User: Which surface does this minibinder cover on its target, a DUF4440 domain-containing protein from Marispirochaeta?

Target: MTDTNGISKKELIAREELLLNKGIRNDREQINRIVEENCIEIDEHGRKAYSSKAGLEKLDGVFYISDTASEMIMLSEDTALLLYEAVKTKNNSRTKANCSSIWKSTNGEWKVIFHQRTNLRE

Starting binder: NAEEDRAIEALVDALFEIADEITGGDPDLEDKVEAAISELVLEARRNGAKEPGPSPEYLEAVIRAYLQ

In silico complex, binder last:
């Protein structure tokens, strides 16, 4: 079901999956379509960076989102908080993380303005 | 949904098994293969991944095509 702001949880997760895609992160034209100019990232070590100055964190491994462990909260008509569990796989290693991102709609386009990832303990 | 999550997990496991064969531990190849796997996972999520997934032979062919 699409809420009154024109985006559903499923649609926002699909956009988030683009953000976690290693190939898309390395493609400046594609990433500019989903990441706001001054998006803030807090990496798995707690370090803060602005996308316009430091670029986005390079992803190591393959990430995917657990659909069953996700939640969307509309903060306003044009702003959504997405909470989700991501799974990082690299070779034989699998690591889970709780992530949050904030997405904002400007002129009908939803772009991420904040993202953080915190690894889950075993 | 949990069925899709399981299918994605199985797909990723199969793709990394194939990746070990292709890369032989070469870090440049590993990086490229990870990008290819990421694209395949994204496509599978969009299309509603189910078990059983594609055959290992098919997956290898797709990965090699992405690397060209």
């Amino acid at each position: 079901m699409t809420d009154t702001n024109g985006i559903s949880k499923k649609e926002l997760i699909a956009r988030e999956e683009l953000l976690l895609n290693k190939g898309i992160r390395n493609d400046r034209e594609q990433i500019n379509r989903i990441v706001e100019e001054n998006c803030i990232e807090i990496d798995e070590h707690g370090r803060k960076a602005y996308s316009s100055k430091a670029g986005l964190e390079k992803l190591d491994g393959v990430f995917y989102i657990s659909d069953t462990a996700s939640e969307m909260i509309m903060l306003s008509e044009d702003t959504a908080l997405l909470l989700y569990e991501a799974v990082k796989t690299k070779n034989n290693s699998r690591t889970k993380a709780n992530c949050s991102s904030i997405w904002k709609s400007t002129n009908g386009e939803w772009k991420v303005i904040f993202h953080q990832r915190t690894n889950l303990r075993e | 949904n949990a069925e899709e999550d399981r299918a994605i997990e199985a797909l990723v496991d199969a793709l990394f098994e194939i990746a070990d064969e292709i890369t032989g531990g070469d870090p440049d190849l590993e990086d490229k293969v990870e990008a290819a796997i990421s694209e395949l996972v994204l496509e599978a999520r969009r299309n509603g991944a189910k078990e059983p997934g594609p055959s290992p032979e098919y997956l290898e062919a797709v990965i090699r095509a992405y690397l060209q």

Expert: It covers a stretch of strands, their adjoining loops and one side of a helix. The binder's first helix lies over target Tyr64 and Thr89, while its second reaches target Val62, Asn21 and Glu17. All structures and binding effects here are predictions, not experimental findings. Each variant is built from and compared with the reference, the best design so far.

User: In helix 2, binder Glu34 forms salt bridges with target Lys22 and Lys90, while binder Glu39 grazes Asn21. How does Glu34→Arg + Glu39→Ala affect binding?

Expert: Predicted binding is greatly impaired, and the variant cannot be placed reliably. An arginine facing two lysines may be repelled, though the changes are not separated.

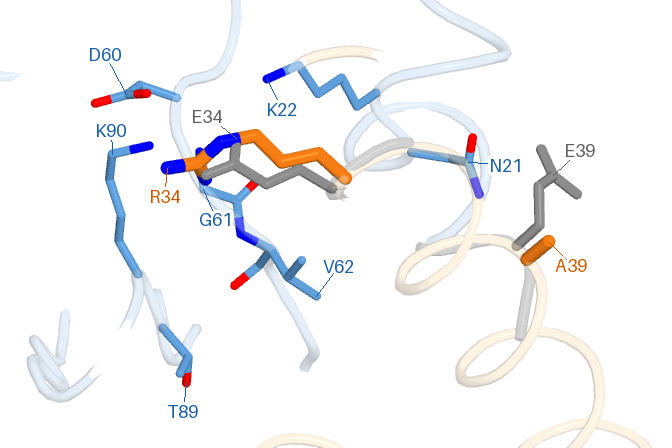
Glu34→Arg + Glu39→Ala overlaid on the earlier pose near Asn21, Lys22 and Lys90, with old side chains gray, new ones orange and target residues blue. Only one of the repeated predictions is pictured each time, with dashes for its possible hydrogen bonds; the discussion ignores those that don't recur across predictions.

User: Binder Phe16, in helix 1, rests against target Val62, Thr89, Lys90 and Asn91. Would Phe16→Thr be a step backward?

Expert: More like standing still, as modelled. Threonine only brushes target Asn92, but binder Glu30 gains a salt bridge to Lys90, perhaps compensating for the missing ring.

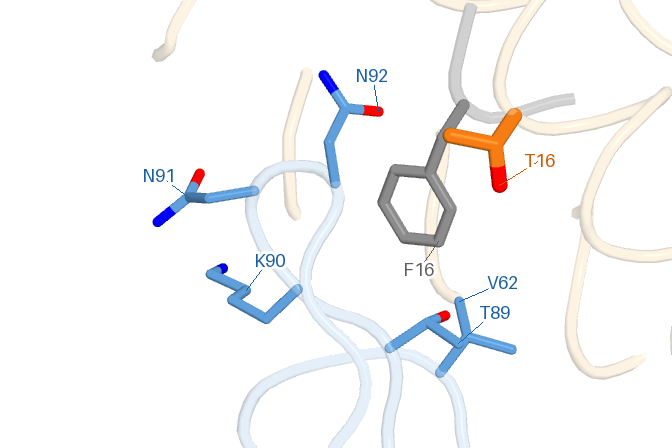
Phe16→Thr beside target Val62, Thr89 and Asn92.

User: Binder Ser38, in helix 2, makes a backbone hydrogen bond with target Asn21. Is Ser38→Ala likely to make the binder stickier?

Expert: Yes, it is predicted to be stickier, and becomes the reference. Alanine nestles against target Asn21, Ile24 and Val62, a largely nonpolar spot that probably suits a methyl better than a hydroxyl.

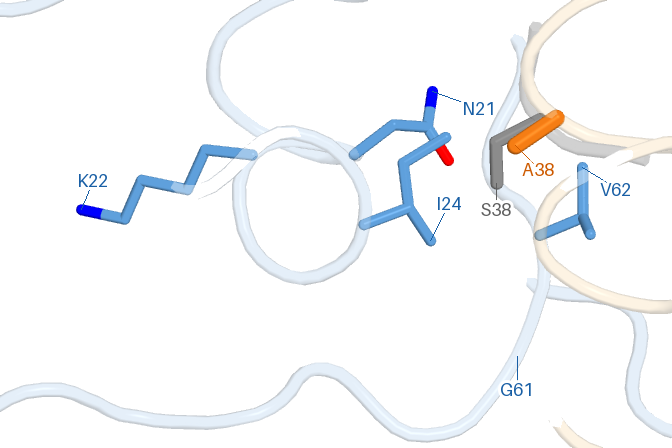
Ser38→Ala among target Asn21, Ile24 and Val62.

User: Along helix 2, binder Glu39 now pairs with target Arg25, and binder Leu42 touches Glu17 and Leu18. Would Glu39→Leu + Leu42→Ala help or hurt?

Expert: Hurt, badly, in the prediction. Both new side chains hardly reach the target helix. Losing the salt bridge, the leucine's packing or both could be responsible.

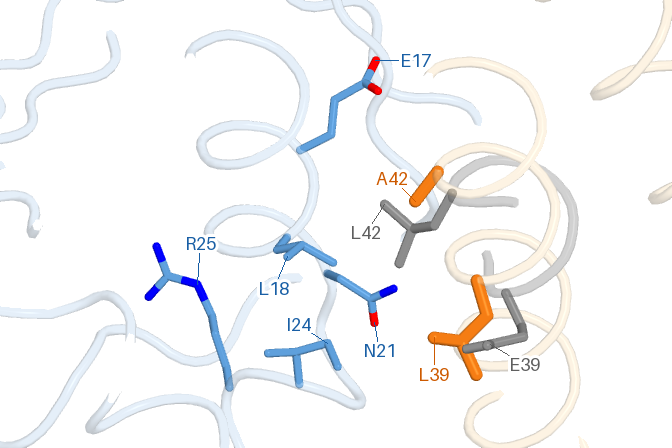
Glu39→Leu + Leu42→Ala opposite target Glu17, Leu18 and Arg25.

User: Binder Asn1 makes a backbone hydrogen bond to target Asp67, while binder Asp28, in helix 2, has no lasting contact. Characterise the outcome of Asn1→Ser + Asp28→Glu.

Expert: Computed binding improves, and both changes enter the reference. Ser1 keeps the same bond and Glu28 finds no steady partner, so the contacts leave the gain unexplained.

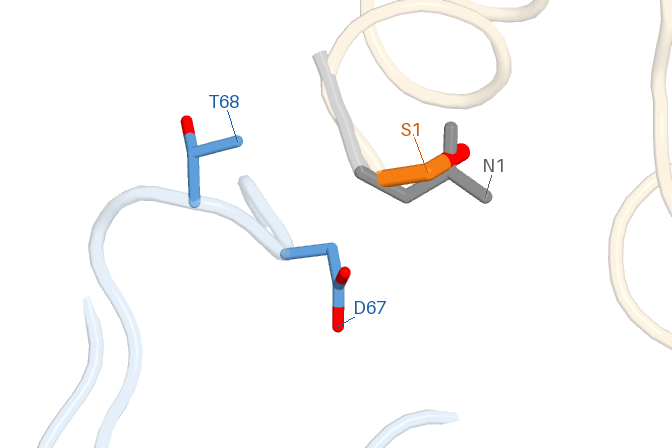
Asn1→Ser near target Asp67 and Thr68.

User: Binder Phe16 still lies against target Val62 and Thr89 through Asn91. Would Phe16→Tyr set the binder back?

Expert: No, predicted binding stays about level. Tyrosine hydrogen-bonds to the backbone of target Thr89 but leaves Val62, possibly an even trade.

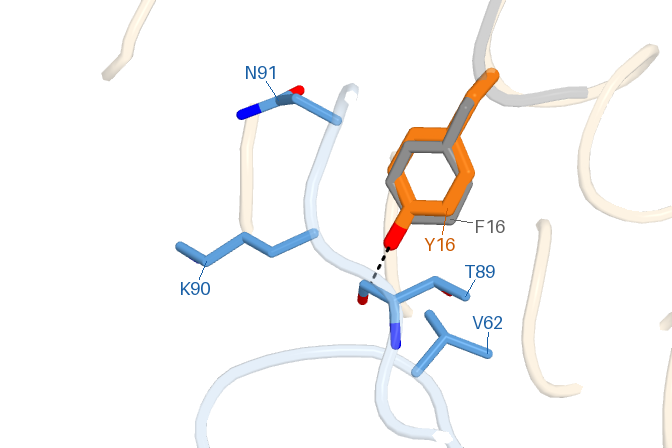
Phe16→Tyr beside target Val62, Thr89 and Lys90.

User: In helix 2, binder Glu30 skims target Asn91, and binder Ala38 sits against Asn21 and Val62. Is Glu30→Gly + Ala38→Glu likely to be stickier?

Expert: No, it is expected to be far less sticky, despite a salt bridge from Glu38 to target Lys22. Gly30 makes no stable contact. Glycine may destabilise the helix, or glutamate may be too large and polar for alanine's niche.

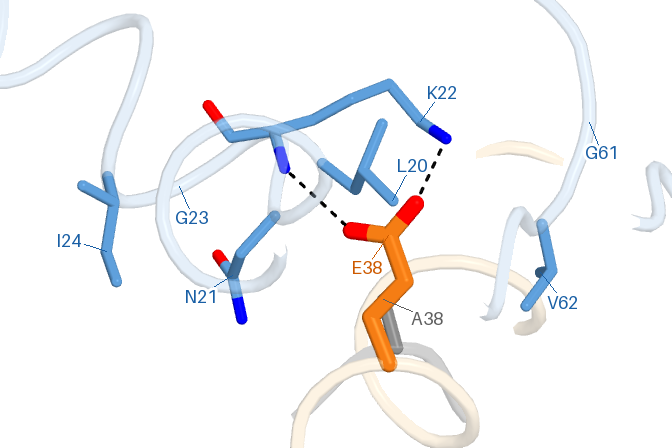
Ala38→Glu among target Asn21, Lys22 and Val62.

User: Binder Glu4, early in helix 1, pairs with target Lys10 but lies near the like-charged Asp67. Would Glu4→Arg help or hurt?

Expert: It hurts predicted binding severely. Arginine pairs with target Asp67 instead, while binder Leu42 and Arg45 lose packing against the target helix. The new bridge may come at the expense of fit elsewhere.

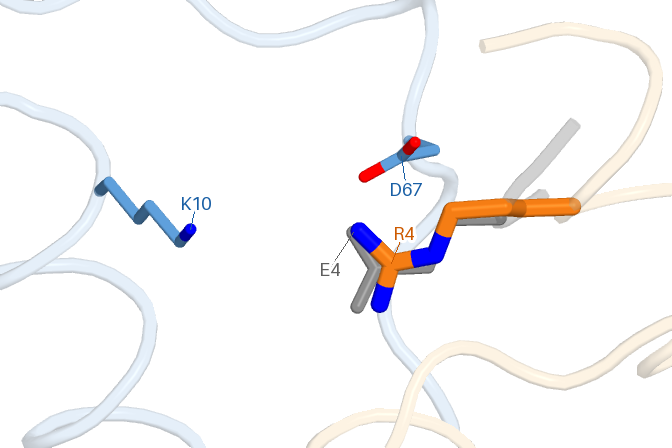
Glu4→Arg with target Lys10 and Asp67.

User: With binder Glu4 still paired to target Lys10, and binder Glu30 grazing Asn91, what is the outcome of Glu4→Arg + Glu30→Met?

Expert: Greatly impaired binding, as computed. Arg4 again bridges to target Asp67, and Met30 scarcely meets Asn91. Arginine is the likely cause, since it does similar harm alone.

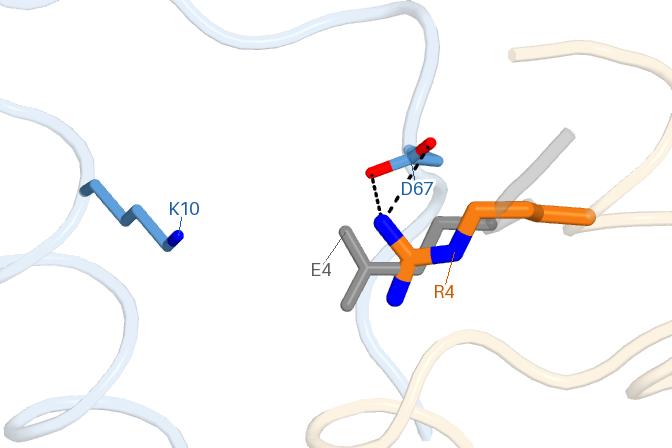
Glu4→Arg, from the paired changes, near target Lys10 and Asp67.

User: Binder Asp5, in helix 1, hydrogen-bonds with the target loop from Ser66 to Thr68, and binder Ala38 touches Asn21 and Val62. Would Asp5→Trp + Ala38→Gln be a step backward?

Expert: Yes, modelled binding worsens sharply. Trp5 lies against target Tyr64, Ile65, Ser66 and Val87, and Gln38 bonds to the backbone of target Phe63. The added packing may not repay aspartate's lost hydrogen bonds, or glutamine may crowd its site.

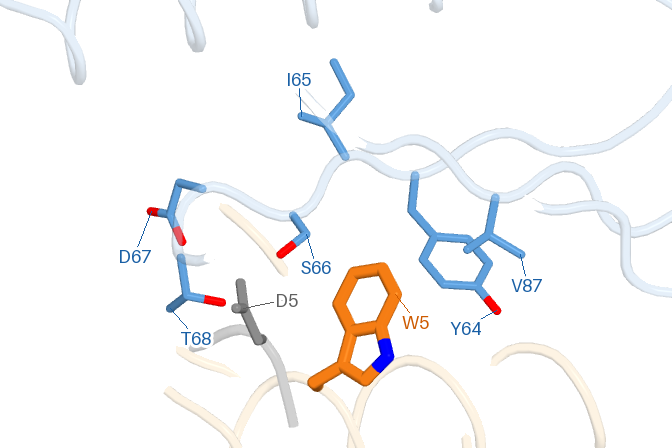
Asp5→Trp beside target Tyr64, Ser66 and Thr68.

User: Is Ala38→Ser, replacing the methyl that meets target Asn21 and Val62, likely to make the binder stickier?

Expert: No, it is predicted to be less sticky. Serine recovers its backbone hydrogen bond to Asn21 but gives up the packing, again suggesting that this spot prefers a small nonpolar group.

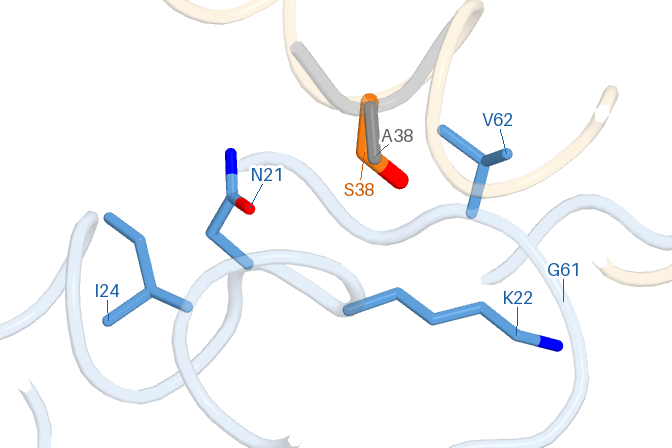
Ala38→Ser among target Asn21, Ile24 and Val62.

User: Binder Phe16 covers target Val62, Thr89, Lys90 and Asn91, whereas binder Tyr66, in helix 3, has no regular target contact. Would Phe16→Trp + Tyr66→Trp help or hurt?

Expert: Help, by the prediction, and this becomes the reference. Trp16 keeps those neighbours and adds a hydrogen bond to Thr89, although binder Glu9 loses its bridge to target Arg94. The indole, both broad and able to donate a hydrogen bond, plausibly explains the gain, but Trp66 could contribute without contacting the target.

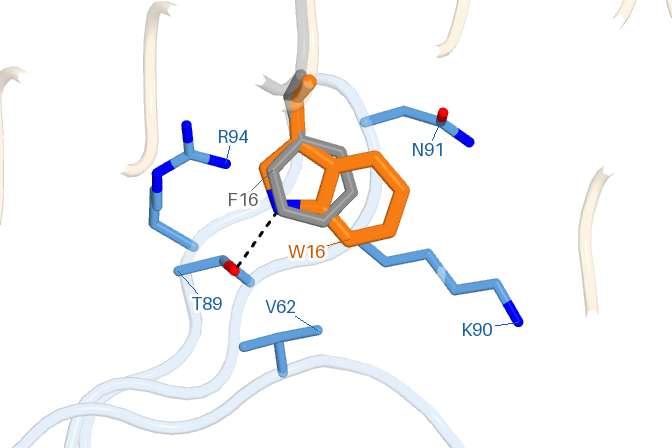
Phe16→Trp against target Val62, Thr89, Lys90 and Asn91.

User: Binder Asp20, in helix 1, lacks a steady partner, and binder Glu39 pairs with target Arg25. Characterise Asp20→Arg + Glu39→Phe.

Expert: Predicted binding is essentially unchanged, so the reference stays. Arg20 hydrogen-bonds to target Asn91 and Asn92, while Phe39 loses the bridge and only grazes target Ile24. The effects may cancel, or both may be small.

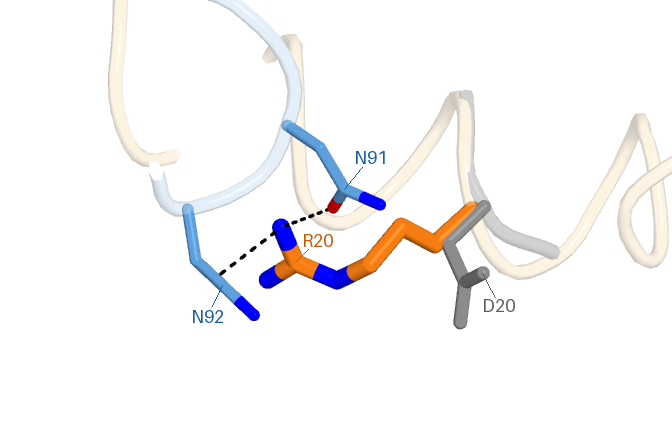
Asp20→Arg near target Asn91 and Asn92.

User: Binder Ile8, in helix 1, leans on target Tyr64, and binder Glu34 bonds with the Gly61 backbone and Lys90. Would Ile8→Pro + Glu34→Trp be a step backward?

Expert: Yes, a large predicted one, with no dependable bound arrangement. Proline may disrupt the helix, and tryptophan cannot replace glutamate's charge pairing. Either could suffice.

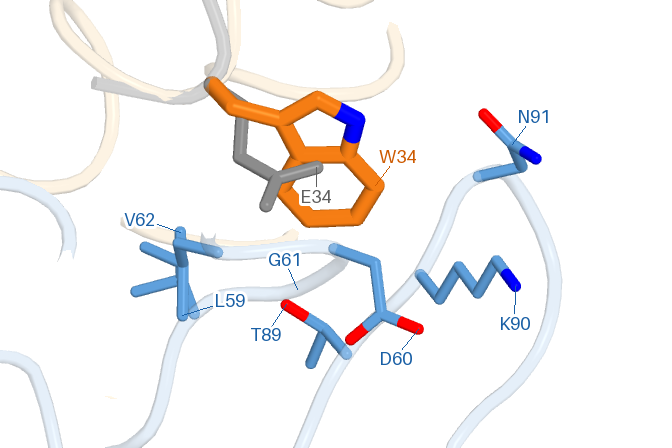
Glu34→Trp near target Gly61, Val62 and Lys90.

User: Is Glu39→His, at the salt bridge with target Arg25, likely to make the binder stickier?

Expert: No, binding is expected to stay about the same. Histidine hydrogen-bonds to Arg25, suggesting that a negative charge is optional here.

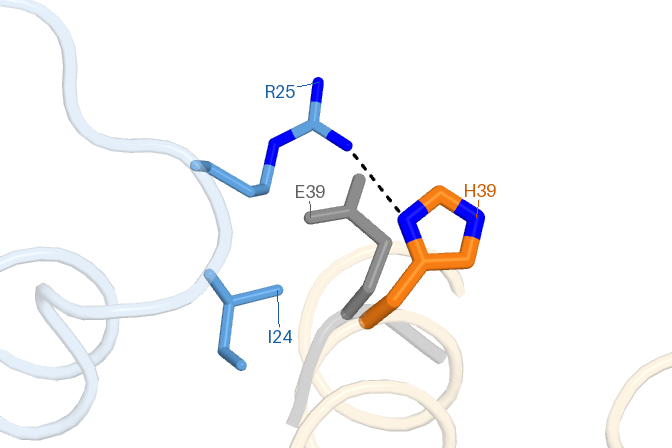
Glu39→His beside target Ile24 and Arg25.

User: Binder Glu4 now just sits near target Asp67, and binder Val12, in helix 1, touches Tyr64 and Thr89. Would Glu4→Arg + Val12→Ile help or hurt?

Expert: Hurt, as modelled. Ile12 keeps valine's partners, and Arg4 bridges to Asp67. This reference has no bridge to target Lys10 to lose, so that loss cannot explain every setback with arginine. Isoleucine's bulk may also matter.

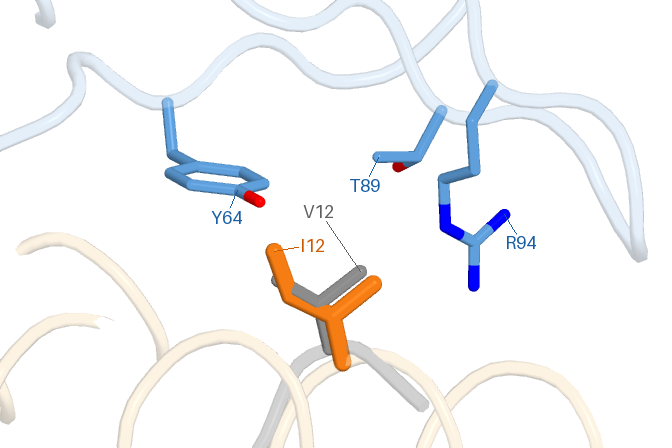
Val12→Ile near target Tyr64 and Thr89.

User: Binder Glu9, in helix 1, brushes target Tyr64, and binder Ala35, in helix 2, just reaches Ile24. How does Glu9→Ile + Ala35→Val fare?

Expert: Computed binding is about unchanged. Ile9 settles against target Tyr64 and Val35 against target Ile24, but these contacts may be too peripheral to add much.

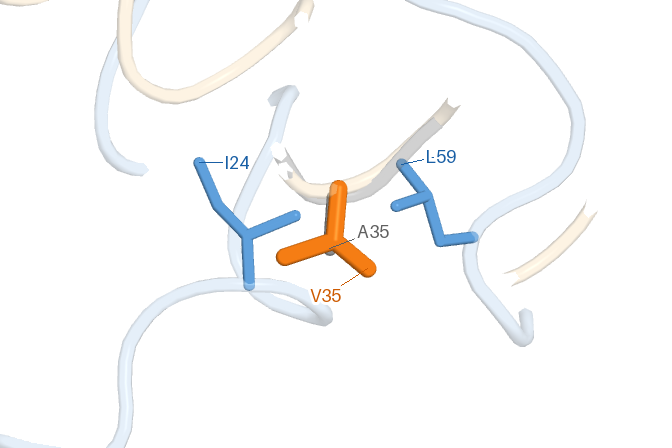
Ala35→Val with target Ile24 and Leu59.

User: Binder Val12 touches target Tyr64 and Thr89, and binder Trp16 hydrogen-bonds to that threonine. Would Val12→Ile + Trp16→Phe set the binder back?

Expert: Yes, predicted binding worsens greatly. Ile12 additionally reaches target Val62, which binder Ala38 no longer touches, and Phe16 keeps the ring contacts without the hydrogen bond. That fits a useful role for tryptophan, although crowding by isoleucine is also possible.

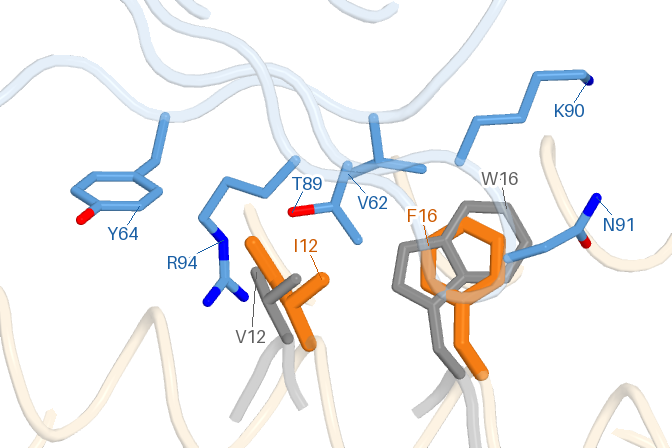
Val12→Ile + Trp16→Phe over target Val62, Tyr64 and Thr89.

User: In helix 2, binder Asp31 pairs with target Lys58, and binder Leu42 meets Glu17 and Leu18. Is Asp31→Leu + Leu42→Trp likely to be stickier?

Expert: No, less sticky in the prediction. Leu31 touches Lys58 without pairing charges, while Trp42 keeps Leu18 and bonds to the backbone of target Ala14. The lost salt bridge or the bulkier ring may outweigh that bond.

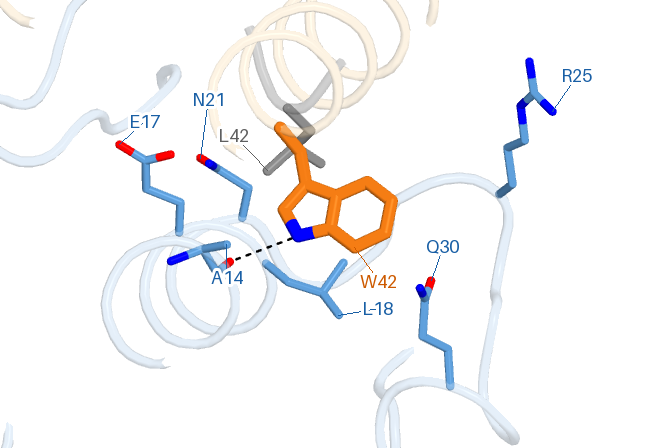
Leu42→Trp beside target Ala14, Glu17 and Leu18.

User: Which design comes out best overall?

Expert: The one carrying Asn1→Ser + Phe16→Trp + Asp28→Glu + Ser38→Ala + Tyr66→Trp. It is predicted to bind far better than the starting binder, with a confidently modelled interface.

Its sequence: SAEEDRAIEALVDALWEIADEITGGDPELEDKVEAAIAELVLEARRNGAKEPGPSPEYLEAVIRAWLQ

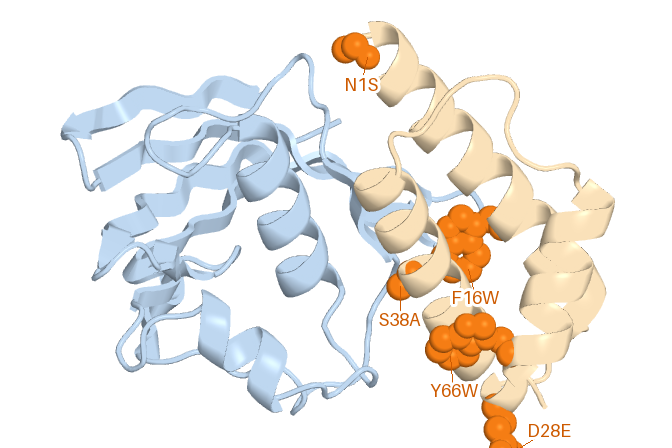
The final complex, with the target pale blue, the binder pale orange and side chains that differ from the start as orange spheres.

User: What does this target want from a binder?

Expert: The predictions favor a nonpolar centre, with binder Ile8, Val12, Trp16, Ile37, Ala38 and Val41 covering target Val62, Tyr64 and Thr89. Small, nonpolar alanine at binder position 38 has the clearest support. Tryptophan looks best at 16, though it is never changed alone and threonine there matches phenylalanine.

Around that centre, the favored design has polar anchors: binder Asp5 on the target's Ser66 to Thr68 loop, binder Asp13, Asp31 and Glu34 facing target Arg94, Lys58 and Lys90 respectively, and binder Arg45 facing target Glu17. Binder Leu42 adds packing against the target helix, while position 39 tolerates some variety.

The predictions argue against arginine at binder position 4 and serine at 38. Less certainly, because the changes come in pairs, they disfavor long side chains at 38, isoleucine at 12, proline or glycine within the helices, and replacing Asp5, Glu34 or Leu42.